Binder design against a ferritin-like domain protein

A tryptophan stands at one edge of the binding site, beside helices rich in leucine, alanine and valine. The target is a ferritin-like domain-containing protein from the PVC group of bacteria, and the binder is an 89-residue miniprotein. All structures and outcomes here are computed, and none is measured.

Target sequence: MNVTEWTQHFERNKHHRIEPNWQAPHRLHGGTLRKLIRSLQQFQLGDGGGPAYLIAGNRGTLLDADAGMKRLVDLWFAEEAEHSRLLGSALQRFGAPEIQSHWSFSLFCGLREHLGVQFELSALLLTEIVSHVYYKMMYRHCPDEAVRGMCRLIIRDEAGHIAFHRARLRAEGRQHGRSYGRVWESLFRARGLAAGTVLWVNHRSALLAMGATDGEFYGGIWRDMGRFIRRLREAPSSRHGARPTATAEKEIHASLSMLSNGS

Starting binder: MKKLTFKLKDLKVVLEKEGNKNKMIIESDDKVLVLELEGDKFKAYIYPKGEKPKPLSPEESKRLIREFAKKYPLIISIFLIIFILFILL

This is the structural model for those sequences.
């Protein structure tokens, strides 16, 4: 994994952010708004957990301990903190409080405490893929301009996180001789569906109220997991000078282009 | 009120649901690992087989659970997926 290029990627993201128009006219009311608020509260709680992540305290366990890796991890979790800030701003826009607990967050935190940093990394990847589908659907279906602006930022950042996780897994595969075969794929897909179902049970009502469907969600998850696995397995053809972050830029562009074309 | 029991390799697994409390008990030859989710509160603990379930210190519990998971890495992943599905159903 190229630490310098990924650090530059996160630095560019940090400096190229358009704040949502929090003063836009309100377009959501009543029951639909209440369902959205519950969804935003849960996402904010999850994204605010970054400082307590085992990876933040164990940066050397990922790779060799050095100042470059520490900065890279700090920039990565600064994006999670920014997502929590954005979600808090959305709650403030709607006059709603933040929450302090939720069963799915408690389960994740409890499992990572006992299973360690490799579990945490796996769970983060799966939640990034699943939430990326959720935020793309929210962007497509939500009429609120400020919420759509927030989603666009989060979608961009999460596409980069997914590409970063893929780069990490490729580096680990090269270092440890892993091929990510059929057993690994079956477990990855099973875990992804389980993570997706937890998300959908907790967030389904908001998206359904705005016109989304269950099929849209699960179809998106299956497709995006398949894409991740396919790209993870691609031969190391980067010897033609392609930068590691060029794949992330293509992933981000594709995700944002889909919002323009399909929405 | 719901209970499901199965065995895989040398591990016996019991899943229990009572109200908003979900429990997975994994029993090996010499140890019992318990995962509990009740409302928003998660607990995990491990104790010697044949004894009363008394949670160890947090540090000792983490160490023993990681040792257990390291011994059964594929199987533990499967059990966690099953536990999640059980919680949801």

Initially, binder Asp40 hydrogen-bonds to the target around that tryptophan, Trp103. The binder's first helix meets target Glu113 and His114, while its second lies along the hydrophobic surface. Every substitution is made in the binder, on the running best; residues numbered above 100 belong to the target.

1. Problem: Pro58 has no steady target contact, and Ile84 grazes Leu107, Ala194 and Val198. What do p.Pro58Glu and p.Ile84Val do together? Solution: They are expected to enhance affinity, and the variant becomes the running best. Both positions engage the target much as before. Elsewhere, Lys62 gains packing on His114 and Leu74 leaves Leu187, but the contacts offer no clear explanation.

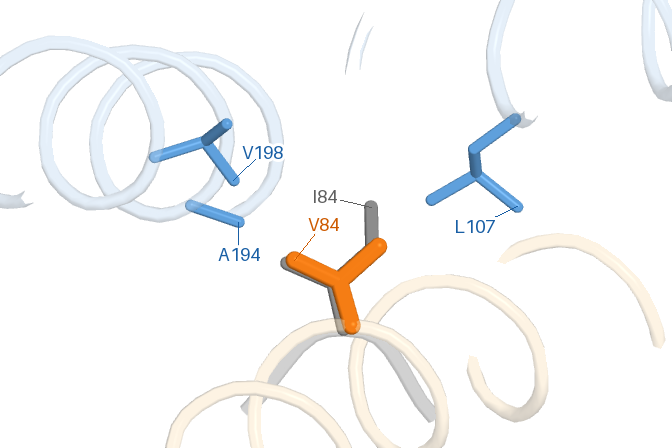
The p.Ile84Val substitution, with the old side chain gray, the new one orange, and target Leu107, Ala194 and Val198 blue. The close-ups each come from a single predicted structure, whose polar contacts are dashed; some don't hold up in repeat predictions, and the text doesn't count them.

2. Problem: Asp40 hydrogen-bonds to Ser101, packs against Ser101, His102 and Trp103, and bonds through its backbone to Ser106. How does p.Asp40Pro fare? Solution: It is a far poorer predicted binder and is dropped. Of those contacts, only the Ser106 bond survives. Proline has no polar side chain and restricts the backbone, which probably spoils the fit between the loops.

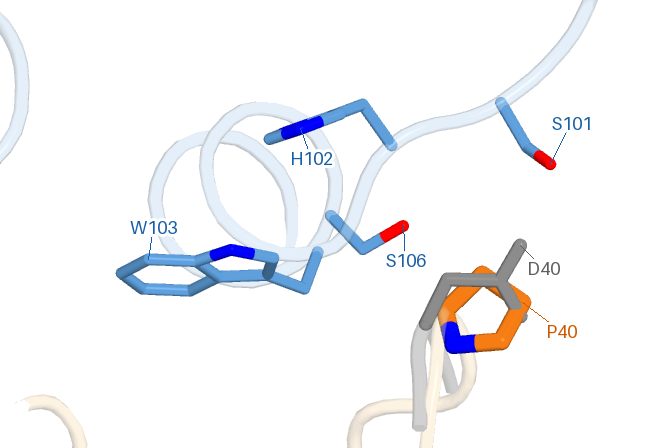
Position 40 in p.Asp40Pro, with target Ser101, His102, Trp103 and Ser106.

3. Problem: Arg66 hydrogen-bonds to the Glu113 backbone, and Leu88 packs against Trp103, Thr197, Val198 and Val201. What follows from p.Arg66Lys with p.Leu88Arg? Solution: The pair is predicted to be strongly deleterious and is discarded. Lys66 rests on Leu115, Arg88 keeps only Val201, and Ile81 slips from Ala190 and Arg191 to Ala194. A charge on this hydrophobic patch is a plausible cause, though either substitution could contribute.

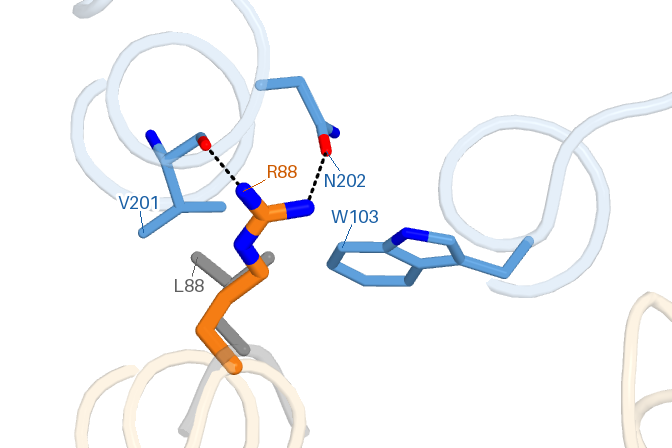
The p.Leu88Arg substitution near target Trp103, Val201 and Asn202, with the old binder laid onto the new pose.

4. Problem: Ile78, in the second helix, only brushes Leu187. What is the effect of p.Ile78Arg? Solution: It is expected to reduce affinity sharply, so isoleucine stays. Arginine brushes Leu187 too, leaving the loss unexplained by target contacts. The isoleucine may help support the binder's own fold.

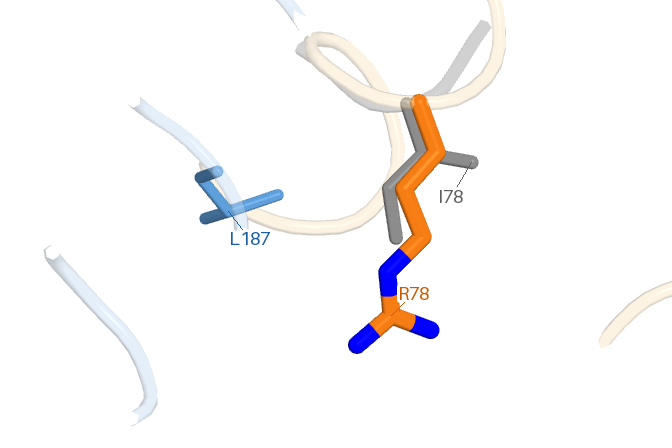
Position 78 in p.Ile78Arg, beside target Leu187.

5. Problem: Ile65 packs on His114, next to Arg66 and its bond to the Glu113 backbone. How does p.Ile65Gln with p.Arg66Lys compare? Solution: This variant is a much poorer predicted binder and is set aside. Gln65 keeps the packing and adds a hydrogen bond to His114, while Lys66 trades its bond for contact with Gly116. The new hydrogen bond may not repay the cost of removing water from a polar group, but the two effects cannot be separated.

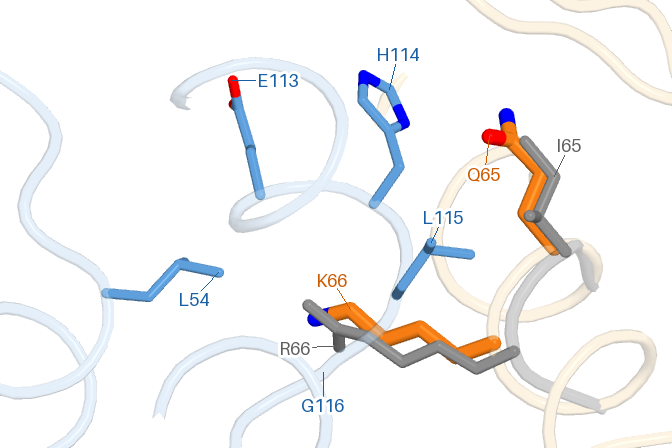
Substitutions p.Ile65Gln and p.Arg66Lys, with target Glu113, His114, Leu115 and Gly116.

6. Problem: Starting from the same contacts with His114 and Glu113, what do p.Ile65Glu and p.Arg66Val produce? Solution: The combination is expected to reduce affinity greatly and is not kept. Glu65 packs on and hydrogen-bonds to His114, but Val66 has no steady contact and Lys62 loses its packing on His114. Again, a polar residue at 65 may be unsuitable, although valine could share the blame.

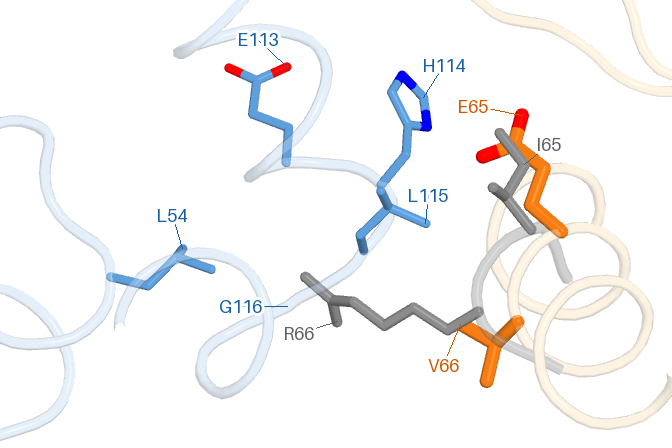
Target Glu113, His114, Leu115 and Gly116 around p.Ile65Glu and p.Arg66Val.

7. Problem: What happens when p.Ile65Ala alone replaces the side chain packed on His114? Solution: The change is predicted to be highly deleterious, and Ile65 remains. Alanine scarcely reaches His114 and Leu115. This isolated substitution suggests that the histidine ring needs a sizeable hydrophobic partner.

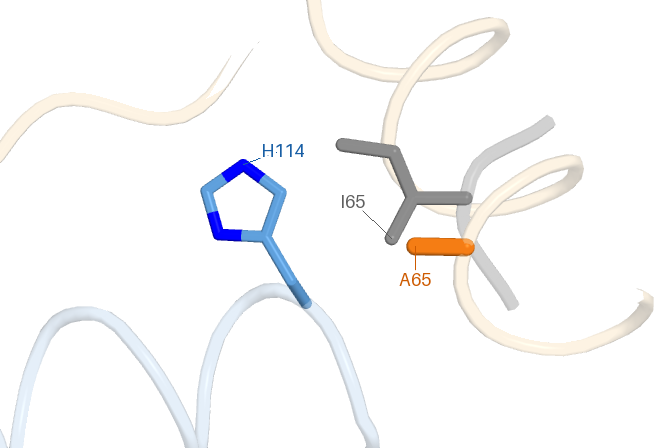
Position 65 in p.Ile65Ala, facing target His114.

8. Problem: Arg66 bonds to the Glu113 backbone. How does p.Arg66Trp perform? Solution: It gives a far poorer predicted binder, leaving the running best unchanged. Tryptophan packs on Leu115 without that bond. Its large, rigid ring may fit badly where the target helix ends.

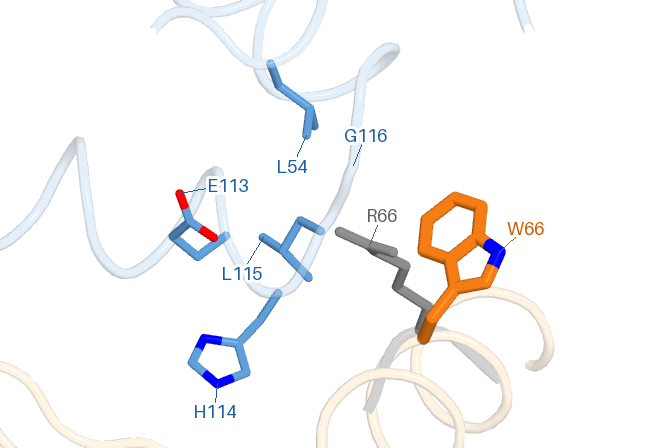
The p.Arg66Trp substitution beside target Glu113, His114, Leu115 and Gly116.

9. Problem: Asp40 bonds to Ser101 and Ser106, and Phe42 covers Leu107, Gly110 and Leu111. What comes of p.Asp40Arg with p.Phe42Met? Solution: A large reduction in affinity is expected, and neither is retained. The binder cannot be placed reliably, so its new contacts are unknown. Lengthening residue 40, reversing its charge or removing the flat ring over Gly110 could each matter.

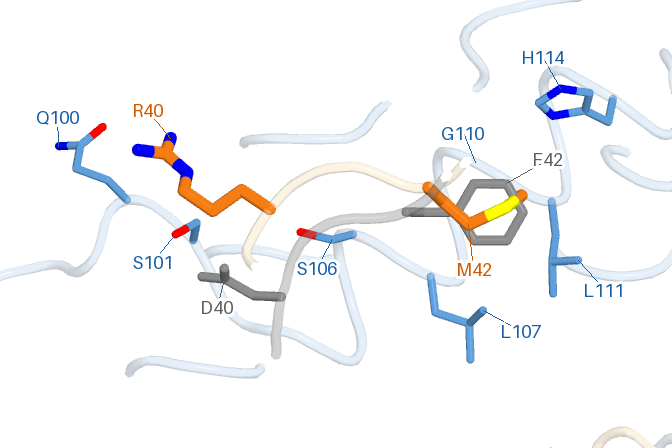
Substitutions p.Asp40Arg and p.Phe42Met, with target residues including Ser101, Ser106, Leu107, Gly110 and Leu111.

10. Problem: Asp40 sits against Ser101, His102 and Trp103, whereas Ile76 has no steady contact. What do p.Asp40Asn and p.Ile76Phe do? Solution: Together they are predicted to be strongly deleterious and are left behind. Asn40 preserves the aspartate's contacts and also bonds to the Trp103 backbone, while Phe76 reaches Leu115. These contacts do not explain the loss; the missing charge or the added bulk might.

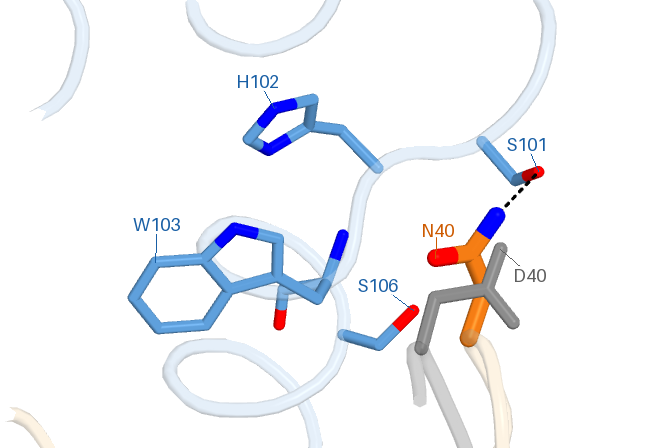
Position 40 in p.Asp40Asn, among target Ser101, His102, Trp103 and Ser106.

11. Problem: Ile65 packs on His114 and Leu80 on Leu111. How does p.Ile65Leu with p.Leu80Tyr fare? Solution: The result is a much poorer predicted binder, which is dropped. Leu65 still meets His114, and Tyr80 spans Leu107, Leu111 and Val198. Among other rearrangements, Arg66 loses its backbone partner, Ile81 leaves Arg191 and Leu88 leaves Thr197. Tyrosine may wedge the surfaces apart, though its effect is not isolated.

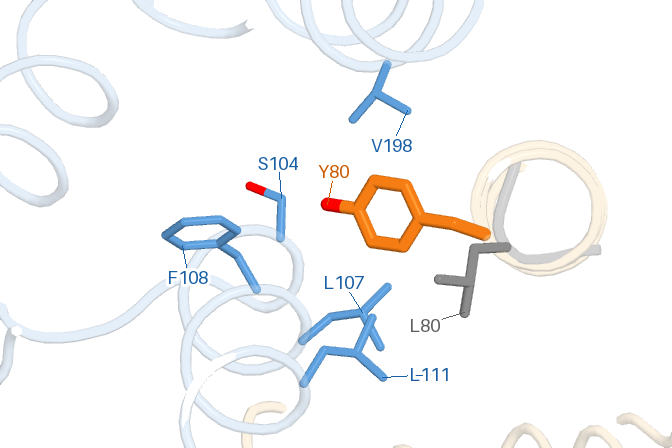
The p.Leu80Tyr substitution near target Leu107, Phe108, Leu111 and Val198, with the old binder laid onto the new pose.

12. Problem: Ser77 lies against Leu187 and Leu80 against Leu111. What follows from p.Ser77Asp with p.Leu80Val? Solution: The pair is predicted to be beneficial and becomes the running best. Both contacts persist, and Asp77 adds a salt bridge to Arg191. Ile76 now reaches Leu115, and Ile87 reaches Leu107. Charge pairing and closer seating around the smaller valine may both help.

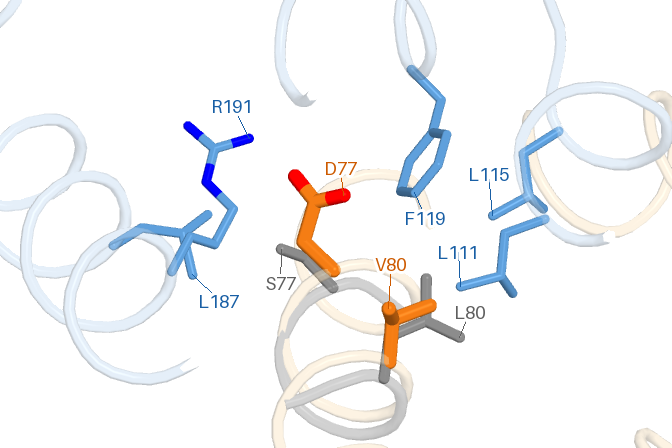
Substitutions p.Ser77Asp and p.Leu80Val, with target Leu111, Leu115, Phe119, Leu187 and Arg191.

13. Problem: Asp40 bonds to Ser101, Trp103 and Ser106, while Asp77 touches Leu187 and pairs with Arg191. What do p.Asp40Gln and p.Asp77Val yield? Solution: They are expected to reduce affinity severely, so both aspartates stay. No trustworthy binding arrangement emerges. Removing two polar anchors at once is a possible reason.

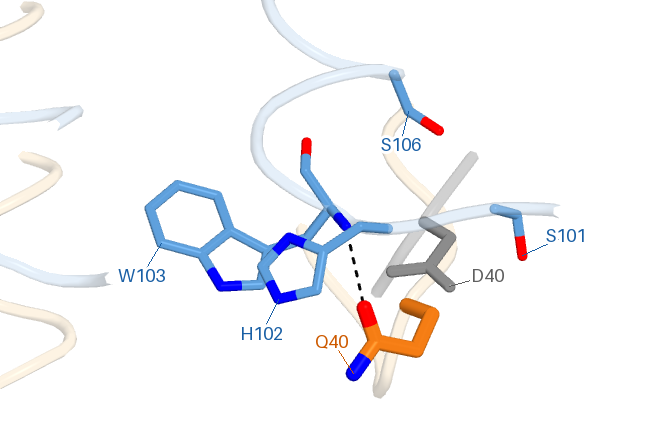
Position 40 in p.Asp40Gln, with target Ser101, His102, Trp103 and Ser106.

14. Problem: Asp40 holds those same bonds, and Leu88 contacts Trp103, Thr197, Val198 and Val201. How does p.Asp40Ser with p.Leu88Gln compare? Solution: It is a poorer predicted binder and is not carried forward. Ser40 keeps only its backbone bond to Ser106, and Gln88 only its packing on Trp103. Serine is probably too short and glutamine too polar, but their shares are unknown.

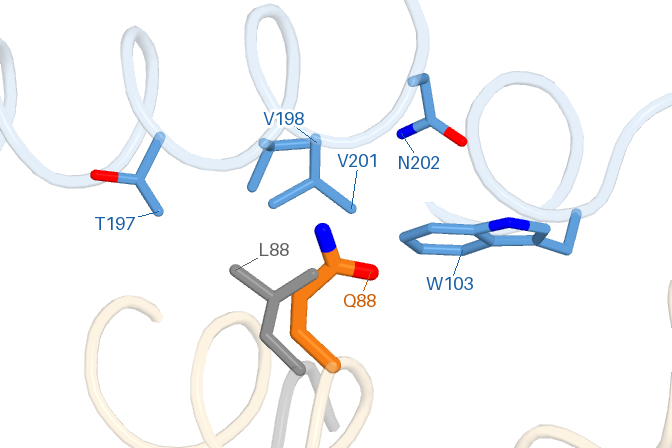
The p.Leu88Gln substitution, with target Trp103, Thr197, Val198, Val201 and Asn202.

15. Problem: Lys62 forms a salt bridge with Glu113 and packs on His114, while Ile81 packs on Ala190 and Arg191. What do p.Lys62His and p.Ile81Glu do? Solution: The variant is predicted to be highly deleterious and is discarded. His62 touches Glu113 and His114 without a salt bridge, Glu81 forms one with Arg191, and the binder shifts. The new charge pair seemingly cannot offset the lost one and the lost hydrophobic packing.

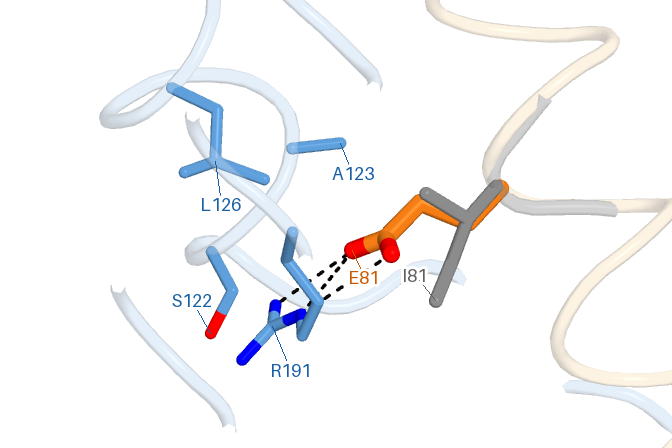
The p.Ile81Glu substitution near target Ser122, Ala123, Leu126 and Arg191, with the old binder laid onto the new pose.

16. Problem: Arg66 still bonds to the Glu113 backbone. What is the effect of p.Arg66Gln? Solution: It is expected to enhance affinity and is kept. Gln66 gives up the bond and packs on Leu115 and Gly116, while Ile81 gains Ala194. The bond thus appears dispensable, and a neutral side chain slimmer than tryptophan may suit this turn better.

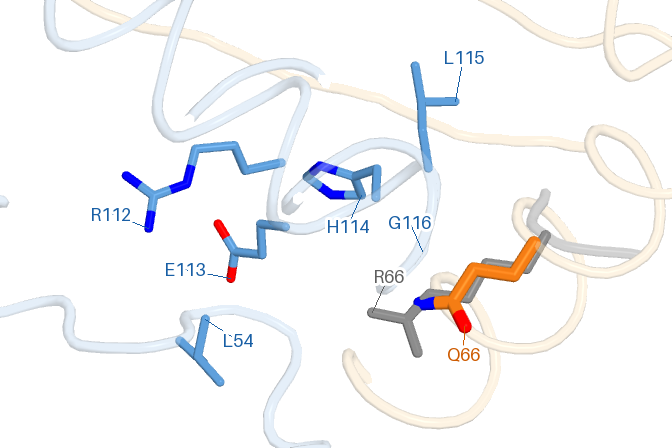
Position 66 in p.Arg66Gln, with target Arg112, Glu113, His114, Leu115 and Gly116.

This last variant is the overall best, a far better predicted binder than the start, with a confidently modelled interface. It carries p.Pro58Glu, p.Arg66Gln, p.Ser77Asp, p.Leu80Val and p.Ile84Val.

Final binder: MKKLTFKLKDLKVVLEKEGNKNKMIIESDDKVLVLELEGDKFKAYIYPKGEKPKPLSEEESKRLIQEFAKKYPLIIDIFVIIFVLFILL

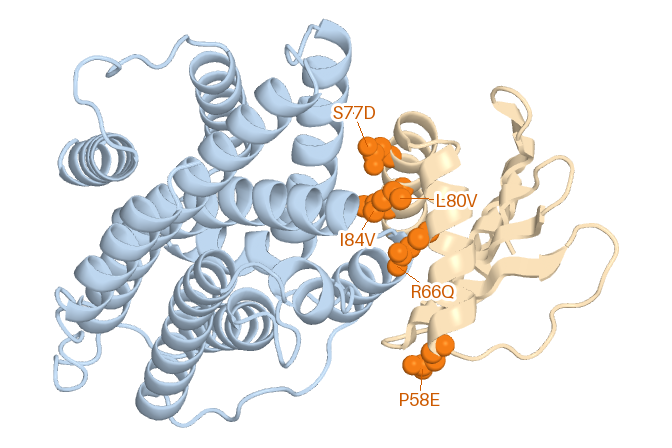
The final complex, with the target pale blue, the binder pale orange and side chains that differ from the start as orange spheres.

The predictions favor a hydrophobic center with polar anchors at its edges. In the binder, that means aromatic Phe42 over the target's Leu107 to His114 stretch, Ile65 on His114, compact Val80 on Leu111 and Phe119, Ile81 on Ala190, Arg191 and Ala194, and Leu37, Ile87 and Leu88 around Trp103. The anchors are Asp40 at the Ser101 loop, Lys62 opposite Glu113 and Asp77 opposite Arg191, with neutral Gln66 beside Leu115 and Gly116. Glu58 lies near the like-charged Glu113, and its own value is uncertain.

Single substitutions argue against proline at 40, alanine at 65, tryptophan at 66 and arginine at 78. Paired ones more tentatively discourage other replacements of Asp40, polar or charged residues at 65, 81 and 88, and bulky rings at 76 and 80. An extra hydrogen bond or salt bridge does not by itself ensure better predicted binding.